Nanobody variants against a Chlamydia YbjN domain-containing protein

A phenylalanine on a strand of this Chlamydia YbjN domain-containing protein sits among tyrosine and proline rings, forming a largely nonpolar patch with glutamates at its edge.

Target sequence: MTTWTLNHNNLTKFLTHAQLEPSLERESGLIYITVPAGEHELPLFFVIRNEGEVLQLVCYFPYQIQQNQRDTTARLLHLVNRDIDIPGFGMDEEQNIIFYRLVIPCLKGEINEDLLRVYIDTIKLICDSFFHAIGLISTGNMDLDELKKQAKLENNQSDQLEP

Starting nanobody (VHH) sequence: EVQLLESGGGEVQPGGSLRLSCAASGFTFSKAYMSWYRQAPGKQREWVSVINKDGSTQNAESVKGRFTISRDNAKNTLYLQMSSLRAEDTAVYYCAKNKFDDVYLPNQPFHYWGQGTLVTVKP

The two are predicted to dock like this:
Amino acid sequence: MTTWTLNHNNLTKFLTHAQLEPSLERESGLIYITVPAGEHELPLFFVIRNEGEVLQLVCYFPYQIQQNQRDTTARLLHLVNRDIDIPGFGMDEEQNIIFYRLVIPCLKGEINEDLLRVYIDTIKLICDSFFHAIGLISTGNMDLDELKKQAKLENNQSDQLEP
Amino acid sequence: EVQLLESGGGEVQPGGSLRLSCAASGFTFSKAYMSWYRQAPGKQREWVSVINKDGSTQNAESVKGRFTISRDNAKNTLYLQMSSLRAEDTAVYYCAKNKFDDVYLPNQPFHYWGQGTLVTVKP
């Protein structure tokens, strides 16, 4: 179990050694990696806050929320967040951006890299699992009731994930 | 540093044509998602067109069939060919580079911007 001081240099070294190919966004100076979702790649940002006592992970979705879909999209994200173990999804209504945001408290400015790997893998899974549904609803290509019917039929065909 | 310099704006009569250019530097142009936006007086900046690194394009519905985005990777130049211009097309036109090379995020905070070039379609 490896724990290190959360700073830009150590985070970059970790991501590089994990073969996650970190990049630097030139204007903000923020570190990001790309993660697959559907047939797309999403940027996952690593934001160090409070002098290393907080790590924020933010993954942005490539959808422009349609103006008439804001309420329905918010309802969808609420329902999704209720069903995942590590919520959650959010939206910026002014910029019409959908994101997944996770905030990790880092006691004494330190982070465990095995735990960080688990968080990254979890974000990949969650974002990939809901990528298509979020796109359909946010762009108005399926209504929420129709999506719920499809999800219900899929659950009836698979009892492997019963609570 | 990312630099985007638009040119080719000017005054034109309704039904006329213009070609806008955007000289780009400070990044690998051939890998970038490039787009045009416009901002009419008193309005929000709006998307016009985007071109992928593979040459595929998408246009806003309001300009579909009238505007064509293109790129010349050898010259690091983005173009917007505008035809059948209308008074409603009057705006400052901005060249934009998506902040990411391997993804496209359409929202305005995810772009670098040029200074703009004015297109005026006379009534």
């Amino acid at each position: 179990m490896t724990t290190w001081t959360l700073n830009h240099n150590n985070l970059t070294k970790f991501l590089t050694h994990a073969q996650l190919e970190p990049s630097l966004e030139r204007e903000s100076g923020l570190i990001y990696i790309t993660v697959p979702a559907g047939e797309h790649e999403l940027p996952l940002f690593f934001v160090i806050r409070n002098e290393g006592e907080v790590l924020q992970l933010v993954c942005y979705f490539p959808y422009q929320i349609q103006q008439n879909q804001r309420d329905t999209t918010a309802r969808l994200l609420h329902l999704v967040n209720r069903d995942i173990d590590i919520p959650g999804f959010g939206m910026d209504e002014e910029q019409n951006i959908i994101f997944y945001r996770l905030v990790i408290p880092c006691l004494k400015g330190e982070i465990n890299e095995d735990l960080l790997r688990v968080y990254i893998d979890t974000i990949k899974l969650i974002c990939d699992s809901f990528f298509h549904a979020i796109g359909l609803i946010s762009t108005g290509n399926m209504d929420l009731d129709e999506l719920k019917k499809q999800a219900k039929l899929e659950n009836n065909q698979s009892d492997q994930l019963e609570p | 540093e990312v630099q985007l310099l638009e040119s080719g704006g000017g005054e034109v009569q309704p039904g006329g044509s213009l070609r806008l250019s955007c000289a780009a530097s400070g990044f690998t142009f051939s890998k970038a998602y490039m787009s045009w936006y416009r901002q009419a007086p008193g309005k929000q900046r709006e998307w016009v067109s985007v071109i992928n690194k593979d040459g595929s394009t998408q246009n806003a519905e309001s300009v579909k069939g009238r505007f064509t985005i293109s790129r010349d990777n050898a010259k690091n130049t983005l173009y917007l060919q505008m035809s059948s211009l209308r008074a409603e097309d009057t705006a400052v036109y901005y060249c934009a580079k998506n902040k990411f090379d391997d993804v496209y995020l359409p929202n305005q905070p995810f772009h670098y911007w040029g200074q703009g070039t004015l297109v005026t379609v006379k009534p």

Every structure and binding outcome here was computed, and none was measured. Numbering is sequential along each chain and follows no antibody scheme.

The starting nanobody engaged mainly through CDR3. Its F100 lay against that phenylalanine, target F45, and its K99 formed a salt bridge with target E27. Each candidate was made from and compared with the reference, the best design up to that point.

The first candidate was L105V, in CDR3, where leucine had rested on target P43 and P62. It was predicted to bind far better and became the reference. Valine met target P43 and F45, and the pose shifted: binder W47 reached target Q64, and binder N59 and E61 made backbone hydrogen bonds to target Q66, while contacts with target R26, Q95 and N96 were lost. The shorter side chain probably let the nanobody settle into a better position.

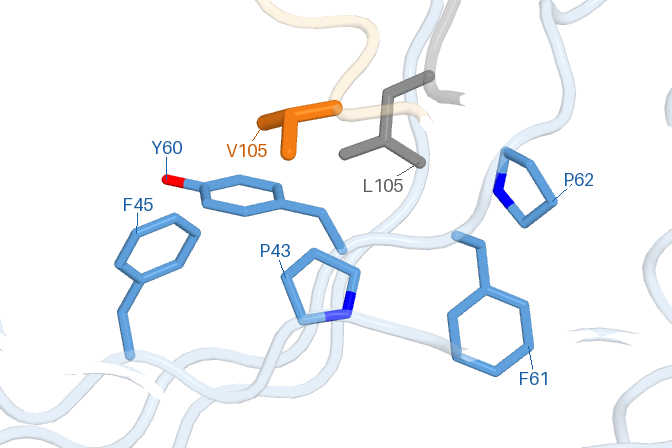
L105V near target P43, F45 and P62, with the old side chain gray, the new one orange and target residues blue. These views use one predicted model apiece and draw its polar contacts as dashes; the description keeps to bonds found in a majority of the models.

N59T/P106V/Y112K changed the CDR2 residue bonded to target Q66, a CDR3 proline lying on target I97, and a CDR3 tyrosine hydrogen-bonded to target E27. Predicted binding went down against the reference. T59 kept the backbone bond, V106 touched target P62 and I97, and K112 formed a salt bridge with target E27. These contacts do not explain the decline, although losing proline may have loosened the loop.

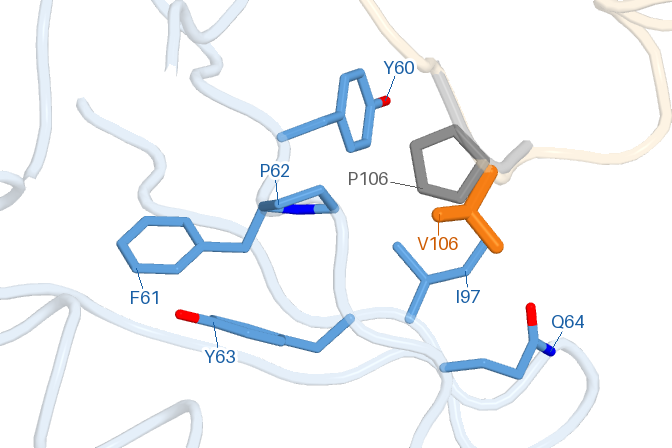
P106V beside target P62 and I97.

F100G/Y104R replaced two CDR3 rings, the first against target E25, Y32 and F45 and the second against target P62. Binding was expected to weaken greatly. No reliable placement emerged for the nanobody. Glycine offers no side chain and arginine brings charge to a nonpolar contact, so either edit could have been responsible.

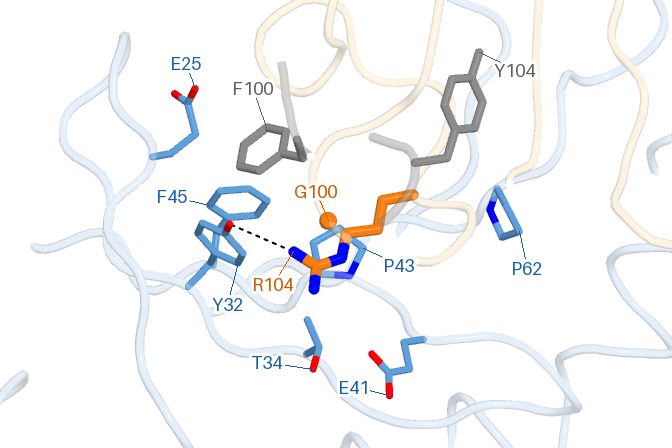
F100G and Y104R with target E25, Y32, F45 and P62.

In Y104P/V105I/H111L, all within CDR3, the tyrosine had touched target P62, the valine target P43 and F45, and the histidine nothing consistently. Modelled binding deteriorated sharply. The pose was too uncertain to read contacts from, and the three effects could not be separated.

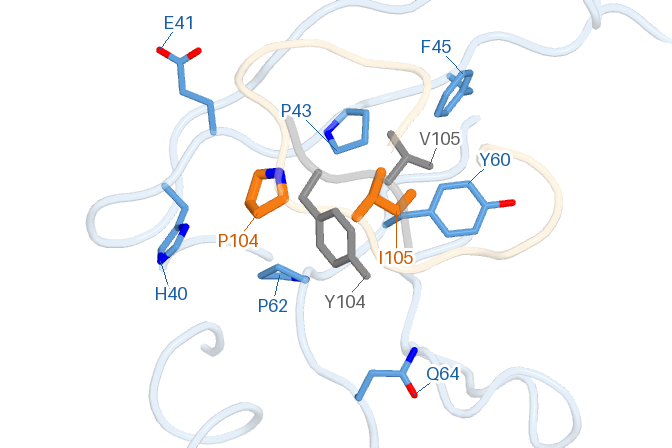
Y104P and V105I near target P43, F45 and P62.

P106Y put a large aromatic residue in place of the proline on target I97. Its predicted binding trailed the reference by a wide margin. The tyrosine lay against target P62, Y63 and Q64 and no longer met I97. Touching more residues apparently did not compensate for losing the compact fit or backbone restraint of proline.

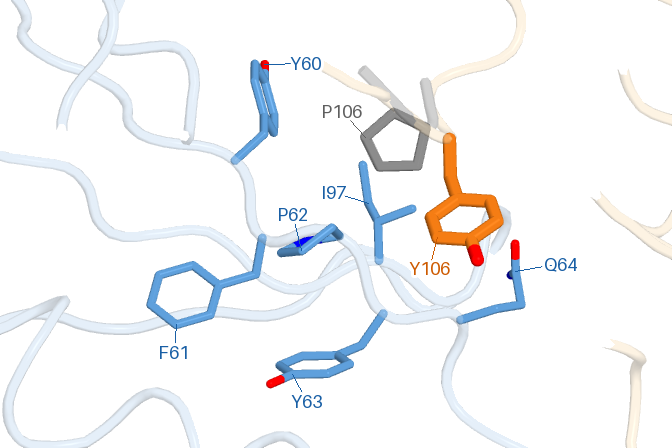
P106Y among target P62, Y63, Q64 and I97.

Y104P, on its own, removed the ring that rested on target P62. Compared with the reference, it ranked far lower for computed binding. It had no dependable pose, so this edit was enough to cause a loss like that of the earlier triple. Proline probably gave up the aromatic contact and may also have distorted the loop.

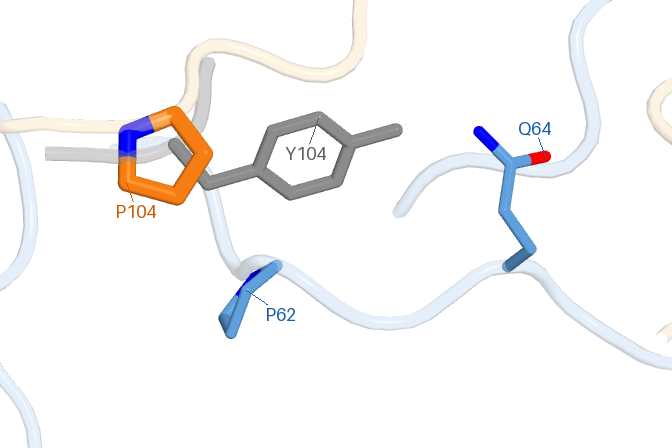
Y104P beside target P62 and Q64.

N59Q/V103Y/V105I enlarged three residues: N59 at target Q66, CDR3 residue V103 on target T34, E41 and P43, and V105 on target P43 and F45. The candidate was predicted to bind worse and was dropped. Q59 kept its backbone bond, Y103 added target Y32 and L42 and a hydrogen bond to T34, and I105 added target Y60. The broader contact does not explain the result, though extra bulk may have disturbed the seating of the loop.

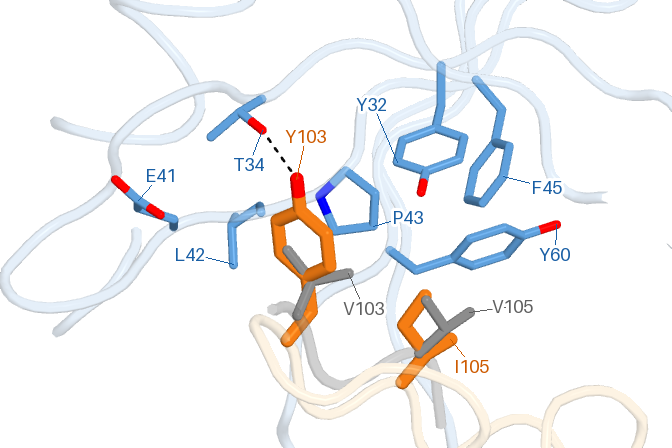
V103Y and V105I with target Y32, T34, P43, F45 and Y60.

N107D gave a negative charge to a CDR3 residue lying against target Y60 and I97. Computed binding fell below the reference. Aspartate kept only I97 of that pair and sat close to target D92, making repulsion between the two acids a likely cause.

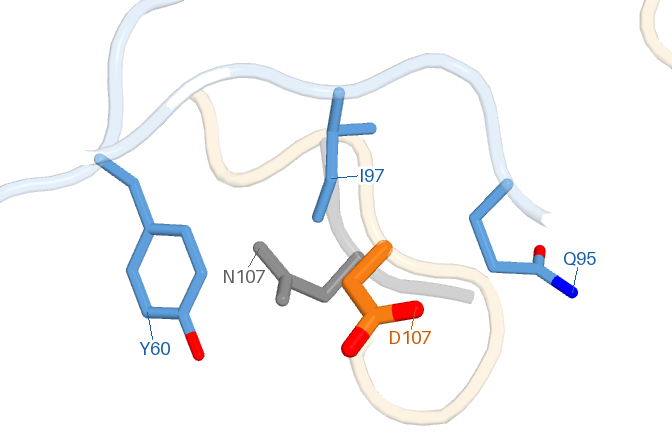
N107D near target Y60, Q95 and I97.

K99R/V105F/P106M altered the salt bridge to target E27, the valine on target P43 and F45, and the proline on target I97. With these edits, binding was expected to become much weaker. The model gave no trustworthy arrangement of the pair. Arginine preserves the charge, so the two bulkier neighbours seem likelier causes, but none of the edits was tested alone.

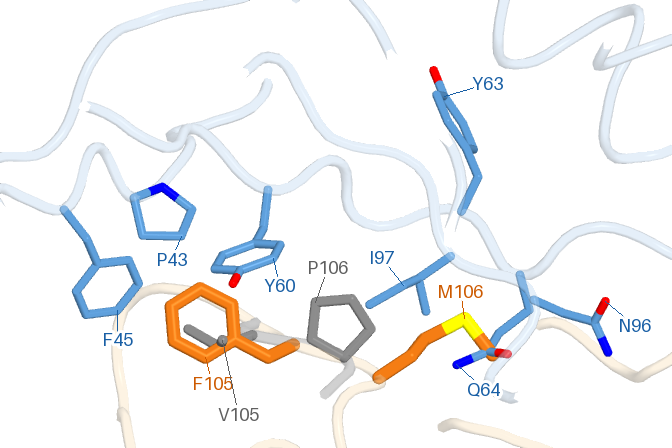
V105F and P106M, laid onto the pose of the reference, near target P43, F45, Y60 and I97.

F100Y added a hydroxyl to the ring set against target E25, Y32 and F45. Predicted binding deteriorated severely, and the nanobody could not be placed with confidence. The site may lack room for the hydroxyl, or a suitably placed partner to replace the water it would shed.

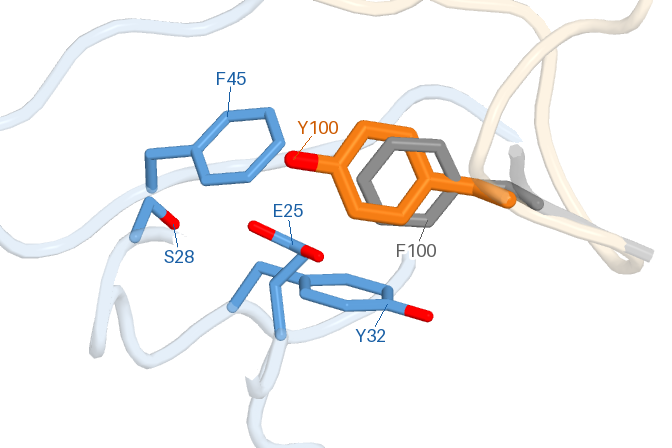
F100Y among target E25, S28, Y32 and F45.

N59Y/V103I/V105A enlarged the residues at target Q66 and at target T34, E41 and P43, while trimming the valine on target P43 and F45. Modelled binding lagged far behind the reference, with no clear pose. Alanine may have left a gap over target F45, although either larger residue could have contributed.

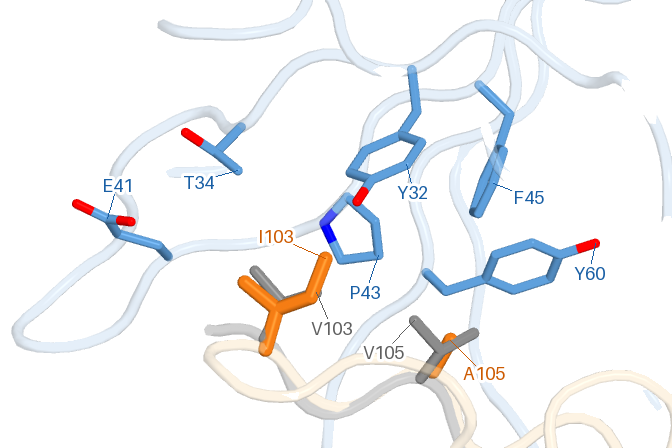
V103I and V105A with target T34, E41, P43 and F45.

P106T exchanged the proline on target I97 for a small polar residue. Set against the reference, it ranked much lower for predicted binding, and its placement was uncertain. Since threonine and tyrosine each did poorly here, the loss of the rigid proline ring is a more plausible common cause than size.

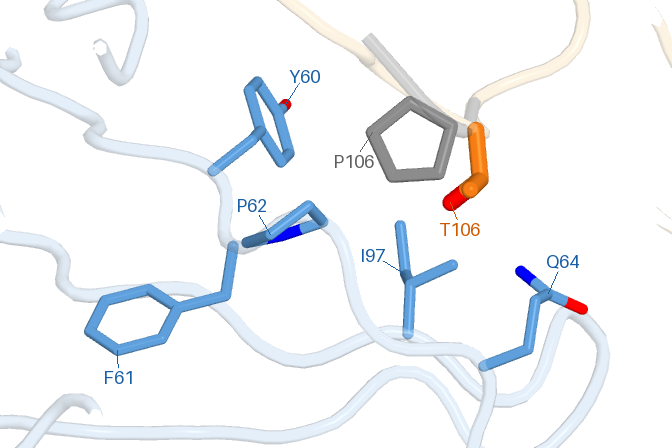
P106T beside target Y60, P62 and I97.

F100V/P106E/F110A replaced the ring on target E25, Y32 and F45, the proline on target I97, and a CDR3 ring that only grazed target E25, S28 and L30. It was predicted to bind far worse and was set aside. No interface could be reliably described. Losing proline may have sufficed, and shrinking both phenylalanines also removed nonpolar surface.

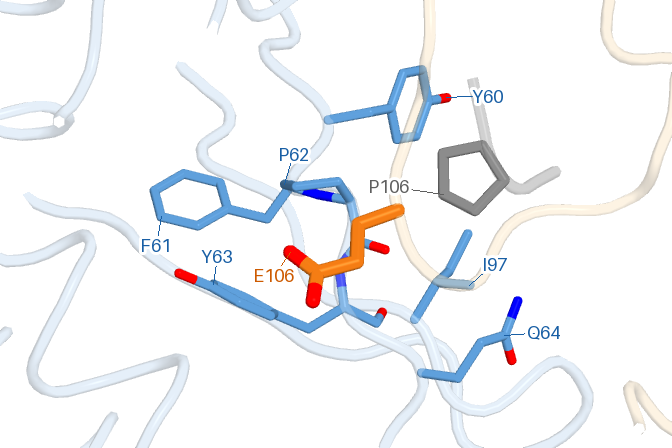
P106E, overlaid on the pose of the reference, near target Y60, P62 and I97.

F100I/N107S changed the same ring on target E25, Y32 and F45, together with the asparagine on target Y60 and I97. Predicted binding went up, and this candidate became the reference. I100 kept the partners of the phenylalanine, while S107 touched only target Y60. Binder P106 gained contact with target Y60 and binder Y112 settled against target E27, but N59 lost its bond to target Q66. An aliphatic side chain may fit position 100 better, though serine could equally have helped.

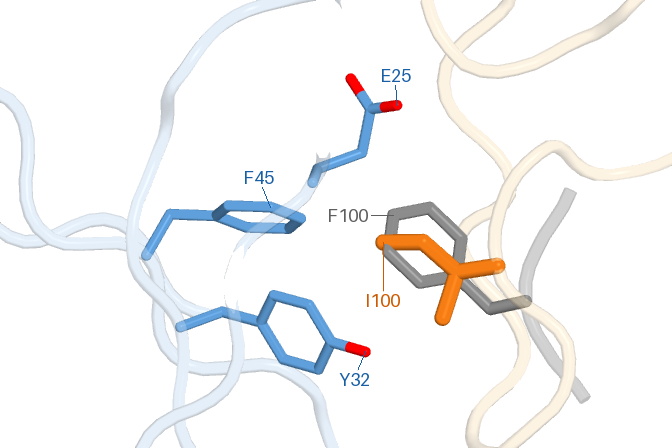
F100I against target E25, Y32 and F45.

I100M/S107N/P109E replaced that isoleucine, restored asparagine at target Y60, and changed a CDR3 proline that had only brushed target Q95. Binding was expected to strengthen, and all three edits were carried into the new reference. M100 still met target E25, Y32 and F45, N107 regained target I97, and E109 hydrogen-bonded to target Q95. The N59 backbone bond returned, while V105 lost a contact with target Y60. Both the flexibility of methionine and the new hydrogen bond are plausible contributors, but neither was isolated.

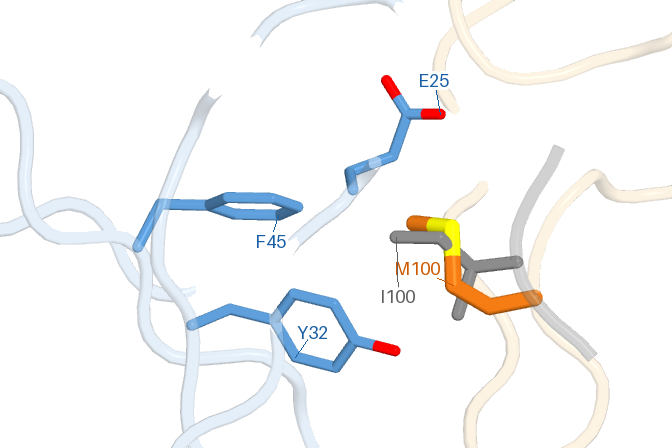
I100M against target E25, Y32 and F45.

In D102I/V105I/Q108E, all in CDR3, the aspartate had hydrogen-bonded to target Y32, the valine had covered target P43 and F45, and the glutamine had lain along target Q95 with a backbone bond. Computed binding worsened greatly. I102 lost the hydrogen bond and only skimmed target T34 and E41, I105 traded target F45 for Y60, and E108 kept the contacts of the glutamine. Binder M100 also lost target E25. A weaker hold around target Y32 and F45 was the likely cost.

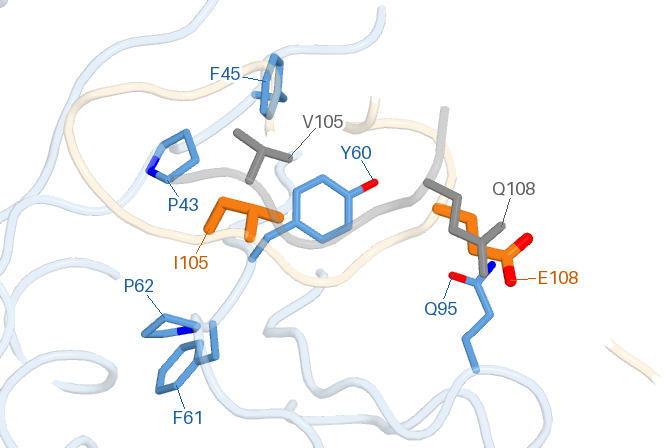
V105I and Q108E with target P43, F45, Y60 and Q95.

N59L/Q108A changed two residues that made backbone hydrogen bonds, to target Q66 and Q95 respectively, with Q108 also resting against its partner. Predicted binding fell short of the reference. Both bonds survived, as backbone bonds often do, but A108 no longer lay against target Q95 and binder P106 lost target Y60. The reduced packing may account for the decline.

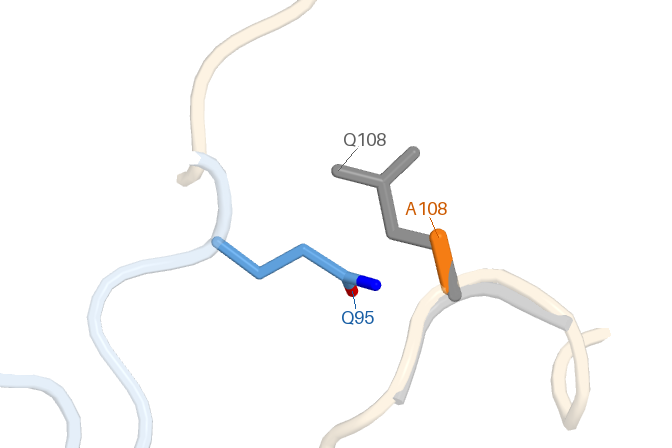
Q108A beside target Q95.

M100F/D102V restored phenylalanine at the contact with target E25, Y32 and F45 and removed the aspartate bonded to target Y32. Relative to the reference, it ranked lower for modelled binding. F100 kept the same partners, but V102 made only glancing contact with target E41, and binder V103, P106 and F110 lost target Y32, Y60 and F45 respectively. The missing hydrogen bond probably mattered, although the ring may have shared the blame.

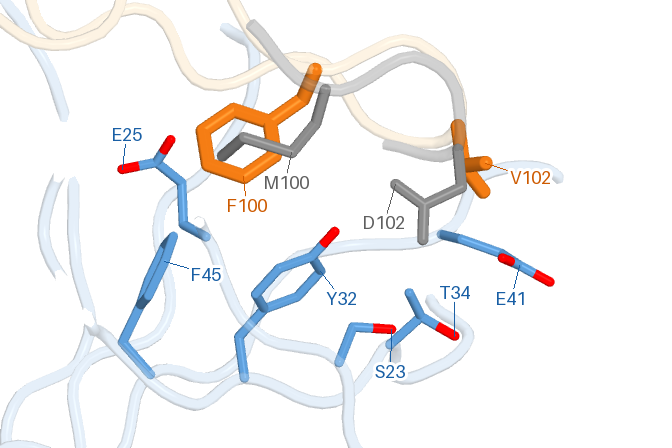
M100F and D102V with target E25, Y32, E41 and F45.

The best design overall was the reference produced by I100M/S107N/P109E. It differed from the start by F100M/L105V/P109E, was predicted to bind far better, and had a confidently modelled interface.

Final sequence: EVQLLESGGGEVQPGGSLRLSCAASGFTFSKAYMSWYRQAPGKQREWVSVINKDGSTQNAESVKGRFTISRDNAKNTLYLQMSSLRAEDTAVYYCAKNKMDDVYVPNQEFHYWGQGTLVTVKP

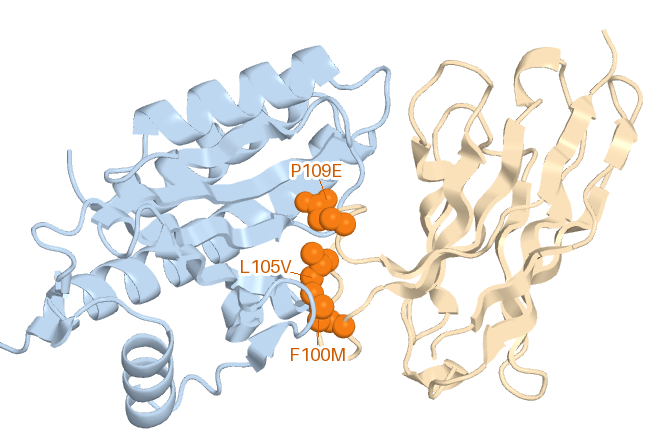
The whole final complex, with the target pale blue, the binder pale orange and side chains that differ from the start shown as orange spheres.

The predictions favored a CDR3 that fitted closely over target Y32, P43, F45, Y60 and I97. Single edits gave the firmest guidance: valine over leucine at binder position 105 for target P43 and F45, tyrosine over proline at 104 for target P62, proline at 106, and a neutral residue over aspartate at 107, near target D92. At position 100 they favored a nonpolar side chain, with methionine and isoleucine each appearing in an improved combination.

Polar contacts surrounded this core in the best model: binder K99 with target E27, D102 with target Y32, and Q108 and E109 with target Q95, although these positions were only edited in combination. Outside CDR3, binder W47 and Q58 met target Q64, and binder N59 and E61 met target Q66. The predictions argued against tyrosine at 100, replacing P106, and an acid at 107. Less directly, they disfavored nonpolar replacements for D102 and anything bulkier than valine at 103 or 105, even when the larger residue touched more of the target.